Designing a Minibinder Against a DUF6891 Domain-Containing Protein

On one face of this bacterial DUF6891 domain-containing protein, a loop carries a tyrosine whose aromatic ring has acidic residues for neighbors. A binder here must deal with a flat, largely nonpolar ring and with negative charge at the same time.

Target sequence: MNEVNKYILDAIKVHVWGGFDTSEDIQEMIADLLEEGADEEMLRESVSIEFKKKREAEKSWPQVTDLDRLDGVFQALNANGILCLHNAGYTMSDGHEDSNEALSAYPQGEFYGYCFYHGQDLERAVSGGGLMLAYDHVNGDVPEKIEVAETIQQALEKAGFTVEWDGTTNQRINIPKFDWKHRASSI

Starting binder sequence: DEDDDDDYDDYDDDDFDDFGQSGDDGPSLWGLKRRLKRLMRNGKLSPEQRRHFLYKLHRHKRKFYFL

Predicted starting complex, target first:
């Protein structure tokens, strides 16, 4: 298999197992990534094949997945003034932009901090590398940012996650043992 | 090879309001898709850069931050 086909197949798998994209979304991604040397028919057919694999695998998944537990943590943090976003942006800067846009939909002062993982973090988690969480205070300095991170860490640990964080704003919060299993409504 | 970035200039006539005062100052979606294809063809984008470009192309369609 040539490098073009391998690259696009790997992207298809990440988007299927990531659980945020429909078959139509992935077909549009294929069209955007096609270039000379790509086997378009094979790539487009692989989408339904990969979704079928995922649907079969879902039958053996735990009733409550790590992602379900994380979402419970996110909901609790949201209720306590930390806006938490799944799959915000693709990079750190995108994730901050998306978070600030989402914050603008709420009254000023409703949230004092925010938390997200972005698309590159998602790719890592789907591949079994754990899940990294970014955090920030909406307008605070280092001590306020540390308080946001400590609150997130405590909520994650209460939910049973192993958490790695050095206690500084120079490091994101890492969940090294995160089993990415996202049941998506897909076709 | 020479500066392949010159291929970006193909957006202008198809993608912008020639009257200048419209509410859209940036390239259109399909103009950005054409730019993506040109950059890929010229070997200018790593796999990571392609995925980032796709995020920007499709950002407006779907923002599901809550499960």

That tyrosine is Tyr90 of the target. Around it lie the acids Asp94, Asp98 and Glu123, while a second acidic patch, formed by Asp25, Glu28, Asp32 and Glu35, sits beside the nonpolar Leu33. The binder, a 67-residue minibinder, began with a long, acid-rich loop that made no steady contact. Its first helix placed Lys33, Leu36, Lys37 and Met40 near Asp32 and Leu33. Its second helix, from about Pro47 to Lys61, ran past Tyr7 and Tyr90, and its C-terminal tail set Tyr65, Phe66 and Leu67 against the target's Leu83, Leu85 and Leu67. All structures and outcomes here were computed from predicted interfaces; nothing has been measured in the laboratory.

1. The first candidate carried D1G + R51L + H58L, and it came out ahead of the parent sequence in the prediction. Binder Arg51, on the second helix, had formed a salt bridge with the target's Glu123 and a hydrogen bond to Tyr90, while His58 had packed on Glu28 and hydrogen-bonded to Asp32. Leu51 kept only its packing on Tyr90, and Leu58 made no steady contact; residue 1 touched nothing before or after. Polar contacts were therefore lost, and the contact list does not fully explain the gain. One plausible inference is that a nonpolar side chain suits the ring of Tyr90. All three mutations were carried forward.

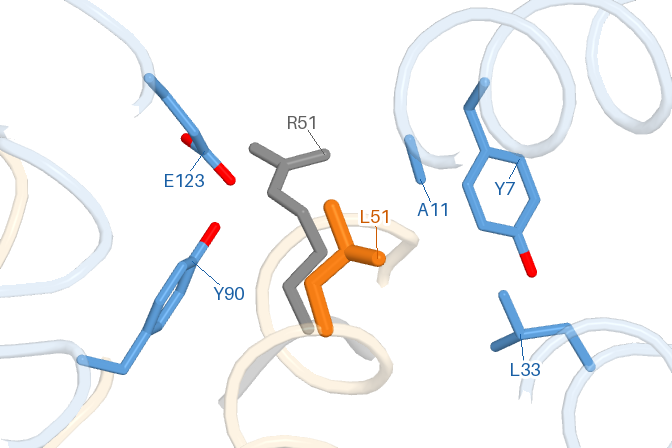
Binder mutation R51L near target residues Tyr7, Ala11, Leu33, Tyr90 and Glu123, with the old side chain in gray, the new one in orange and the target's residues in blue. Dashes in these pictures mark polar contacts in a single prediction; the text goes by what most predictions agree on, which may be fewer bonds.

2. Next came D12T + R62S + F66Y, which fell far behind the parent sequence in the prediction. In the parent, Arg62 paired with the target's Asp25, and Phe66, in the C-terminal tail, packed on Leu83. Residue 12 lay in the acidic loop, away from the target. The model could not place this candidate reliably, so it offers no new contacts to compare. Serine has no charge to offer Asp25, and tyrosine brings a polar hydroxyl toward a leucine; either change may have contributed, but the candidate does not separate them. The parent sequence stayed as it was.

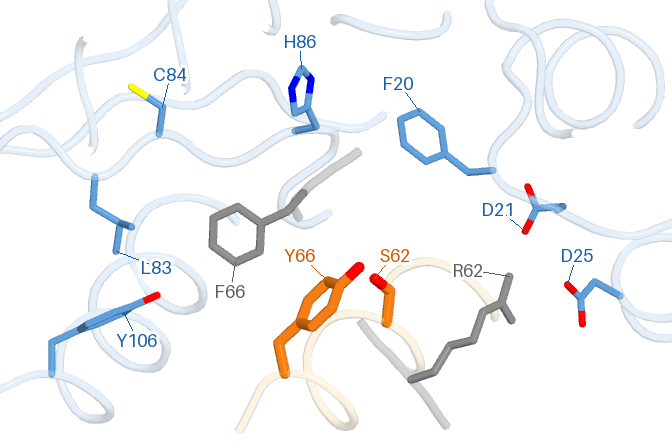
Binder mutations F66Y and R62S, laid onto the earlier design's pose, near target residues Phe20, Asp21, Asp25, Leu83, Cys84, His86 and Tyr106.

3. K33N + P47W + Y55T changed both helices at once, and the candidate came out far behind in the prediction. Lys33 had formed salt bridges with the target's Glu28 and Asp32, Pro47 had packed on Tyr7, and Tyr55 had packed on Gly89 and Tyr90. No dependable binding arrangement emerged for the variant. The likely losses are the positive charge at position 33 and the aromatic ring at position 55, since asparagine is neutral and threonine is small. How much each mattered, or whether the bulkier Trp47 did harm, cannot be told from this combination. None of the three was kept.

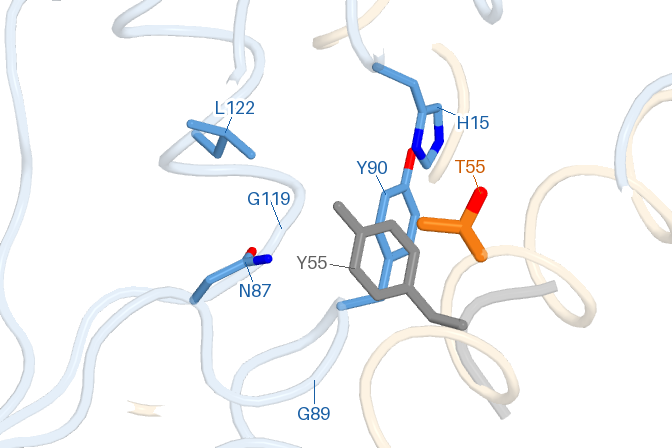
Binder mutation Y55T near target residues His15, Asn87, Gly89, Tyr90, Gly119 and Leu122.

4. The pair D24R + K56N also finished far behind the parent sequence in the prediction. Residue 24 was in the loop before the first helix and had no steady contact. Lys56, on the second helix, made a salt bridge with the target's Asp94, which a neutral asparagine cannot make. Yet losing one salt bridge seems a thin explanation for so large a predicted fall, and with the modelled placement uncertain, the contacts leave the result largely unexplained. The parent sequence was retained.

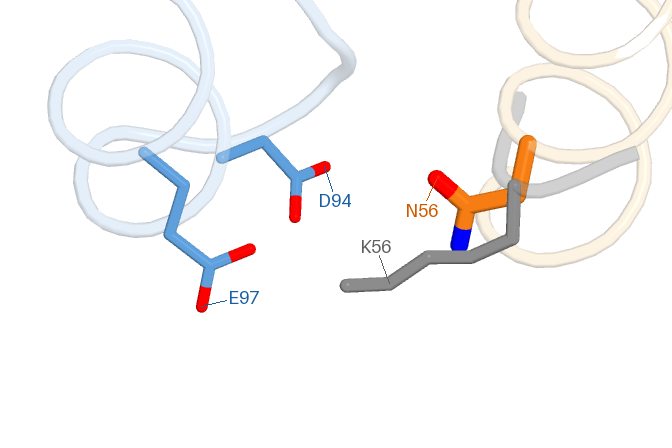
Binder mutation K56N near target residues Asp94 and Glu97.

5. In L36V + Y55R + F66Y, three contact positions were altered together, and the prediction put the candidate far behind. Leu36 had packed on the target's Asp32, Tyr55 on Gly89 and Tyr90, and Phe66 on Leu83. The variant's position on the target could not be modelled with confidence. Arginine at 55 supplied positive charge near an acidic region but removed the aromatic ring, so charge was probably no substitute for the ring there. That inference is tentative, because the mutations at 36 and 66 came along with it. The parent sequence again went forward unchanged.

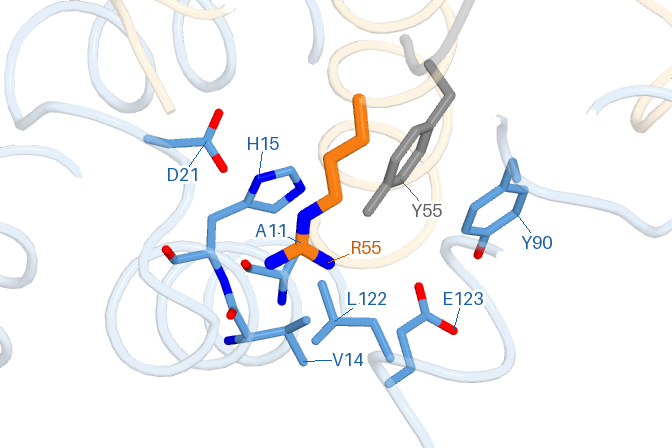
Binder mutation Y55R, laid onto the earlier design's pose, near target residues Ala11, Val14, His15, Asp21, Tyr90, Leu122 and Glu123.

6. D24R + M40I brought back one earlier mutation with a new partner, and this candidate came out ahead in the prediction. Arg24, like Asp24, made no steady contact. At the end of the first helix, Met40 had packed on the target's Leu33, whereas Ile40 packed on Glu35. Lys61 lost a salt bridge with Asp25, so the contacts do not clearly account for the gain. The result does show that D24R alone need not spoil the prediction: it was tested here in the same parent sequence as in candidate 4. Both mutations were adopted.

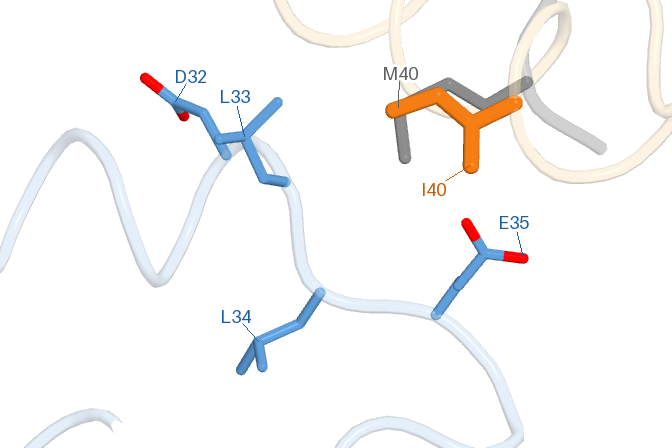
Binder mutation M40I near target residues Asp32, Leu33, Leu34 and Glu35.

7. With L51Q + K61Y + Y65S, the predicted outcome was far behind the parent sequence. Leu51 had packed on the target's Tyr90, Lys61 had formed a salt bridge with Glu28, and Tyr65 had made only slight contact with His86 and Asn87. The model gave no trustworthy pose for the variant. Glutamine is more polar than leucine, and tyrosine lacks lysine's positive charge, so weaker packing on Tyr90 and a lost pairing with Glu28 are reasonable suspects. They were not tested apart, and the parent sequence stood.

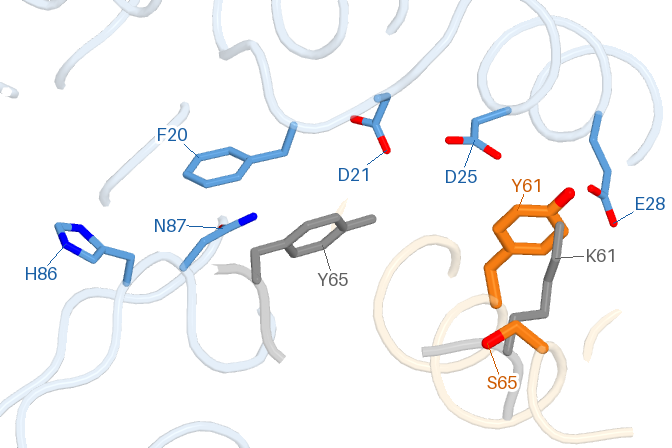
Binder mutations Y65S and K61Y, laid onto the earlier design's pose, near target residues Phe20, Asp21, Asp25, Glu28, His86 and Asn87.

8. K33R + R50K exchanged one basic residue for another at two sites, and the candidate came out level with the parent sequence in the prediction. Arg33 reproduced the contacts of Lys33, with salt bridges to the target's Glu28 and Asp32. Lys50 kept the packing on Tyr7 and the salt bridge with Glu35, though it lost the hydrogen bond to Tyr7 that Arg50 had made. Elsewhere, Leu54 lost its packing on Asp32 and Leu33, while Lys61 gained a salt bridge with Asp25. Retained positive charge probably explains the small effect. Without an advantage, the pair was not carried forward.

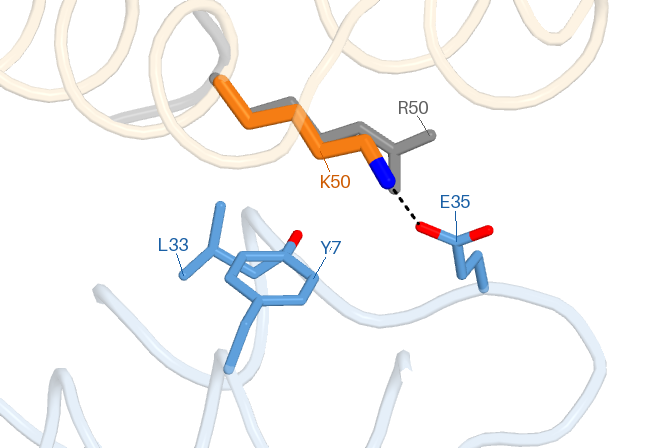
Binder mutation R50K near target residues Tyr7, Leu33 and Glu35.

9. K33F + P47L replaced a charged residue and a proline with nonpolar side chains, and the candidate ended far behind in the prediction. Lys33 had bridged the target's Glu28 and Asp32; Pro47, near the start of the second helix, had packed on Tyr7. No reliable pose was found for the variant. Phenylalanine cannot pair with either acid, which probably hurt, although P47L may have added to the fall. The parent sequence remained in place.

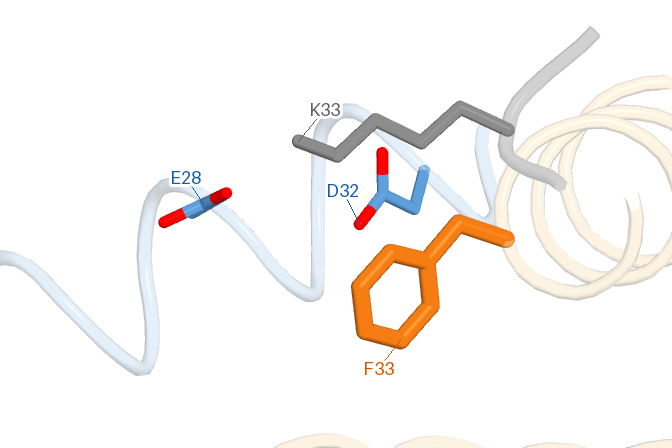
Binder mutation K33F, laid onto the earlier design's pose, near target residues Glu28 and Asp32.

10. H52R + L54T, two mutations on the second helix, came out ahead of the parent sequence in the prediction. His52 had packed on the target's Tyr90, Thr91 and Asp94 and hydrogen-bonded to Asp94. Arg52 kept that packing and formed a salt bridge with Asp94. Thr54 still packed on Met29 and Leu33 but no longer on Asp32. Nearby, Leu51 gained packing on Tyr7 and Ala11, and Tyr55 gained His15 while losing its contacts with Asp94 and Asp98. The positive charge of arginine facing an acid is a sensible partial explanation, though L54T was not isolated. Both mutations joined the parent sequence.

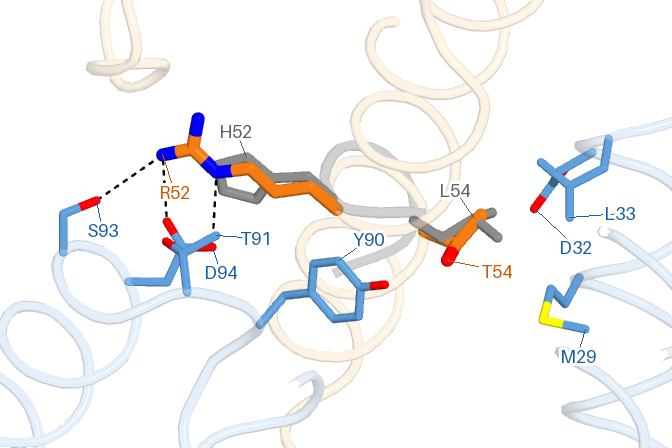
Binder mutations H52R and L54T near target residues Met29, Asp32, Leu33, Tyr90, Thr91, Ser93 and Asp94.

11. R50K + K56N left the predicted outcome about level with the parent sequence. Lys50 maintained the salt bridge with the target's Glu35 that Arg50 had made. Asn56 gave up salt bridges with Asp94 and Glu97, keeping only a slight contact with Asp94, and Arg52 lost its packing on Asp94. Perhaps the charge of Arg52 near Asp94 made Lys56 less necessary in this background, where K56N was tolerated, unlike in candidate 4. The parent sequence was left unaltered.

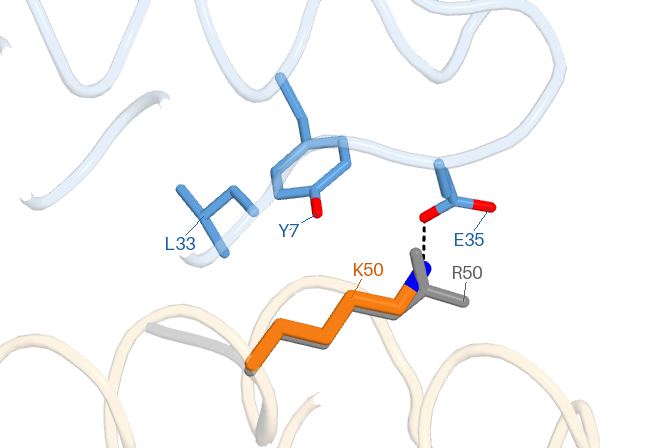
Binder mutation R50K near target residues Tyr7, Leu33 and Glu35.

12. Y55W + K63R drew level with the parent sequence in the prediction, neither clearly ahead nor behind. Tyr55 had packed on the target's His15, Asn87, Gly89, Tyr90 and Gly119. Trp55 kept most of that packing, added Leu122, and made hydrogen bonds to Asn87 and to the backbone of Gly89. Arg63 gained a salt bridge with Glu101, while Arg52 lost its packing on Asp94. The extra contacts brought no predicted advantage, but the retained aromatic character at position 55 probably helps explain why nothing was lost. The parent sequence kept Tyr55 and Lys63.

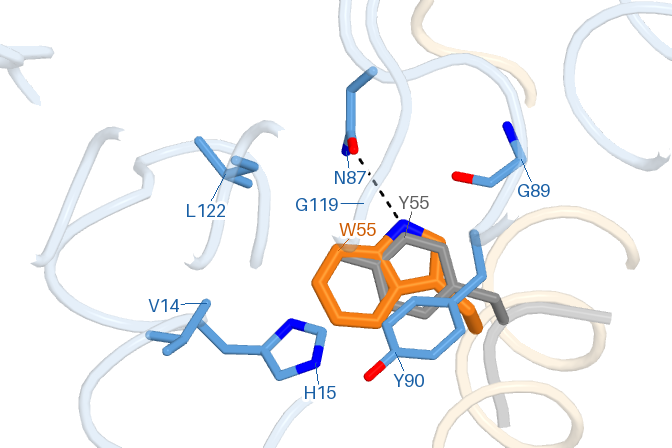
Binder mutation Y55W near target residues Val14, His15, Asn87, Gly89, Tyr90, Gly119 and Leu122.

13. D4E + D10R + Y11F altered the long N-terminal loop, and the prediction again showed no meaningful difference from the parent sequence. None of the three original residues had a steady contact. Glu4 and Arg10 made none either, Phe11 grazed the target's Thr91, and the binder's unchanged Asp9 gained packing on Thr91. Since these positions contributed little before the change, a small effect is unsurprising. The mutations were not carried forward.

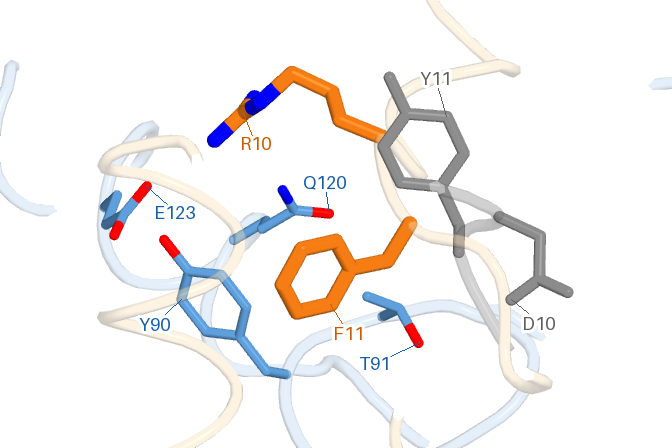
Binder mutations D10R and Y11F, with the old binder laid onto the new pose, near target residues Tyr90, Thr91, Gln120 and Glu123.

14. K33E + K61F + Y65T struck both lysines facing the acidic patch as well as the C-terminal tail, and it came out far behind in the prediction. Lys33 had bridged the target's Asp32, and Lys61 had bridged Asp25 and Glu28. Tyr65 had packed on Leu85, Ala88 and Asp98, with a hydrogen bond to Asp98 and a backbone-to-backbone one with His86. The variant could not be docked with confidence. Glu33 would place negative charge near acids, a likely source of repulsion, but the other two losses may matter as much. The parent sequence was unchanged.

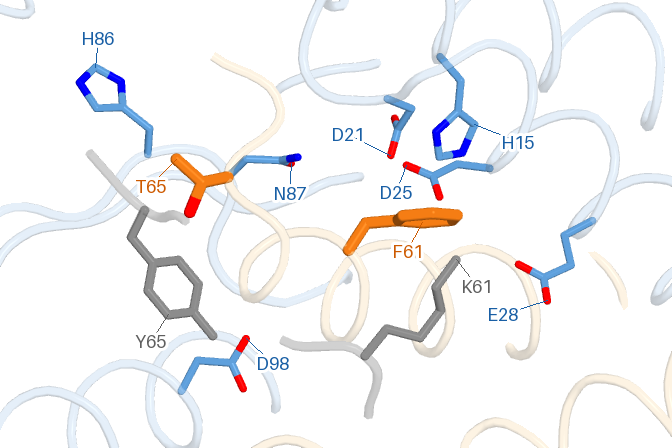
Binder mutations Y65T and K61F, laid onto the earlier design's pose, near target residues His15, Asp21, Asp25, Glu28, Asn87, His86 and Asp98.

15. K37F + R59M removed one basic residue from each helix, and the candidate landed far behind the parent sequence in the prediction. The side chain of Lys37 had hydrogen-bonded to the backbone of the target's Ala31 and Leu34 and packed on Asp32, whereas Arg59 had no steady contact. The variant's modelled placement was unreliable. Phenylalanine cannot replace lysine's hydrogen bonds or charge, so K37F is the likelier cause, though R59M was not tested alone. The parent sequence from candidate 10 was retained.

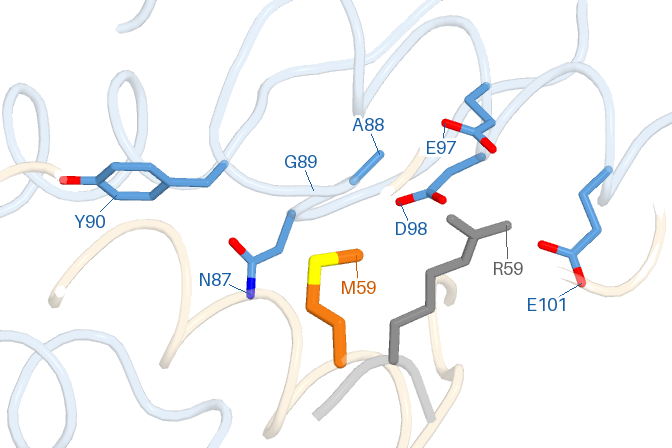
Binder mutation R59M near target residues Asn87, Ala88, Gly89, Tyr90, Glu97, Asp98 and Glu101.

The overall best was therefore candidate 10, which contained D1G + D24R + M40I + R51L + H52R + L54T + H58L relative to the starting binder. It came out far ahead of that start in the prediction.

Final binder sequence: GEDDDDDYDDYDDDDFDDFGQSGRDGPSLWGLKRRLKRLIRNGKLSPEQRLRFTYKLLRHKRKFYFL

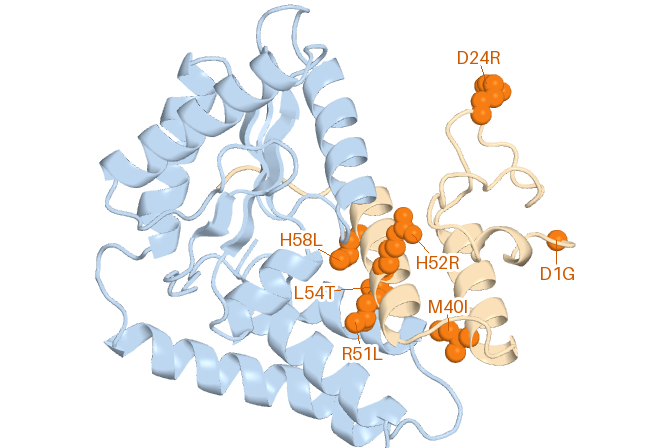
The whole final complex, with the target in pale blue, the binder in pale orange and the side chains that differ from the start shown as orange spheres.

What this target wants from a binder, so far as the predictions show, is positive charge for its acids and nonpolar or aromatic surface for its tyrosines and leucines. On the first helix, they favor a basic residue at position 33, facing Glu28 and Asp32: arginine was tolerated, while candidates with asparagine, phenylalanine or glutamate there fell far behind, always alongside other mutations. Lys37 is also worth keeping, with the same caution. On the second helix, position 50 accepts either arginine or lysine near Glu35. Position 51 appears to suit leucine against Tyr90, and position 52 arginine beside Asp94. Position 55 calls for an aromatic residue, since tryptophan held level while combinations with threonine or arginine did not. Lys61 is best left basic, facing Asp25 and Glu28. Pro47, Tyr65 and Phe66 are safest unchanged, although every test of them was combined with other mutations. Lys56 is less certain, because its loss was tolerated in one background and not in another. The predictions advise against neutral or acidic replacements facing the acidic patch, and against giving up the aromatic ring at position 55. The N-terminal loop appears freer to vary, at least at positions 4, 10 and 11.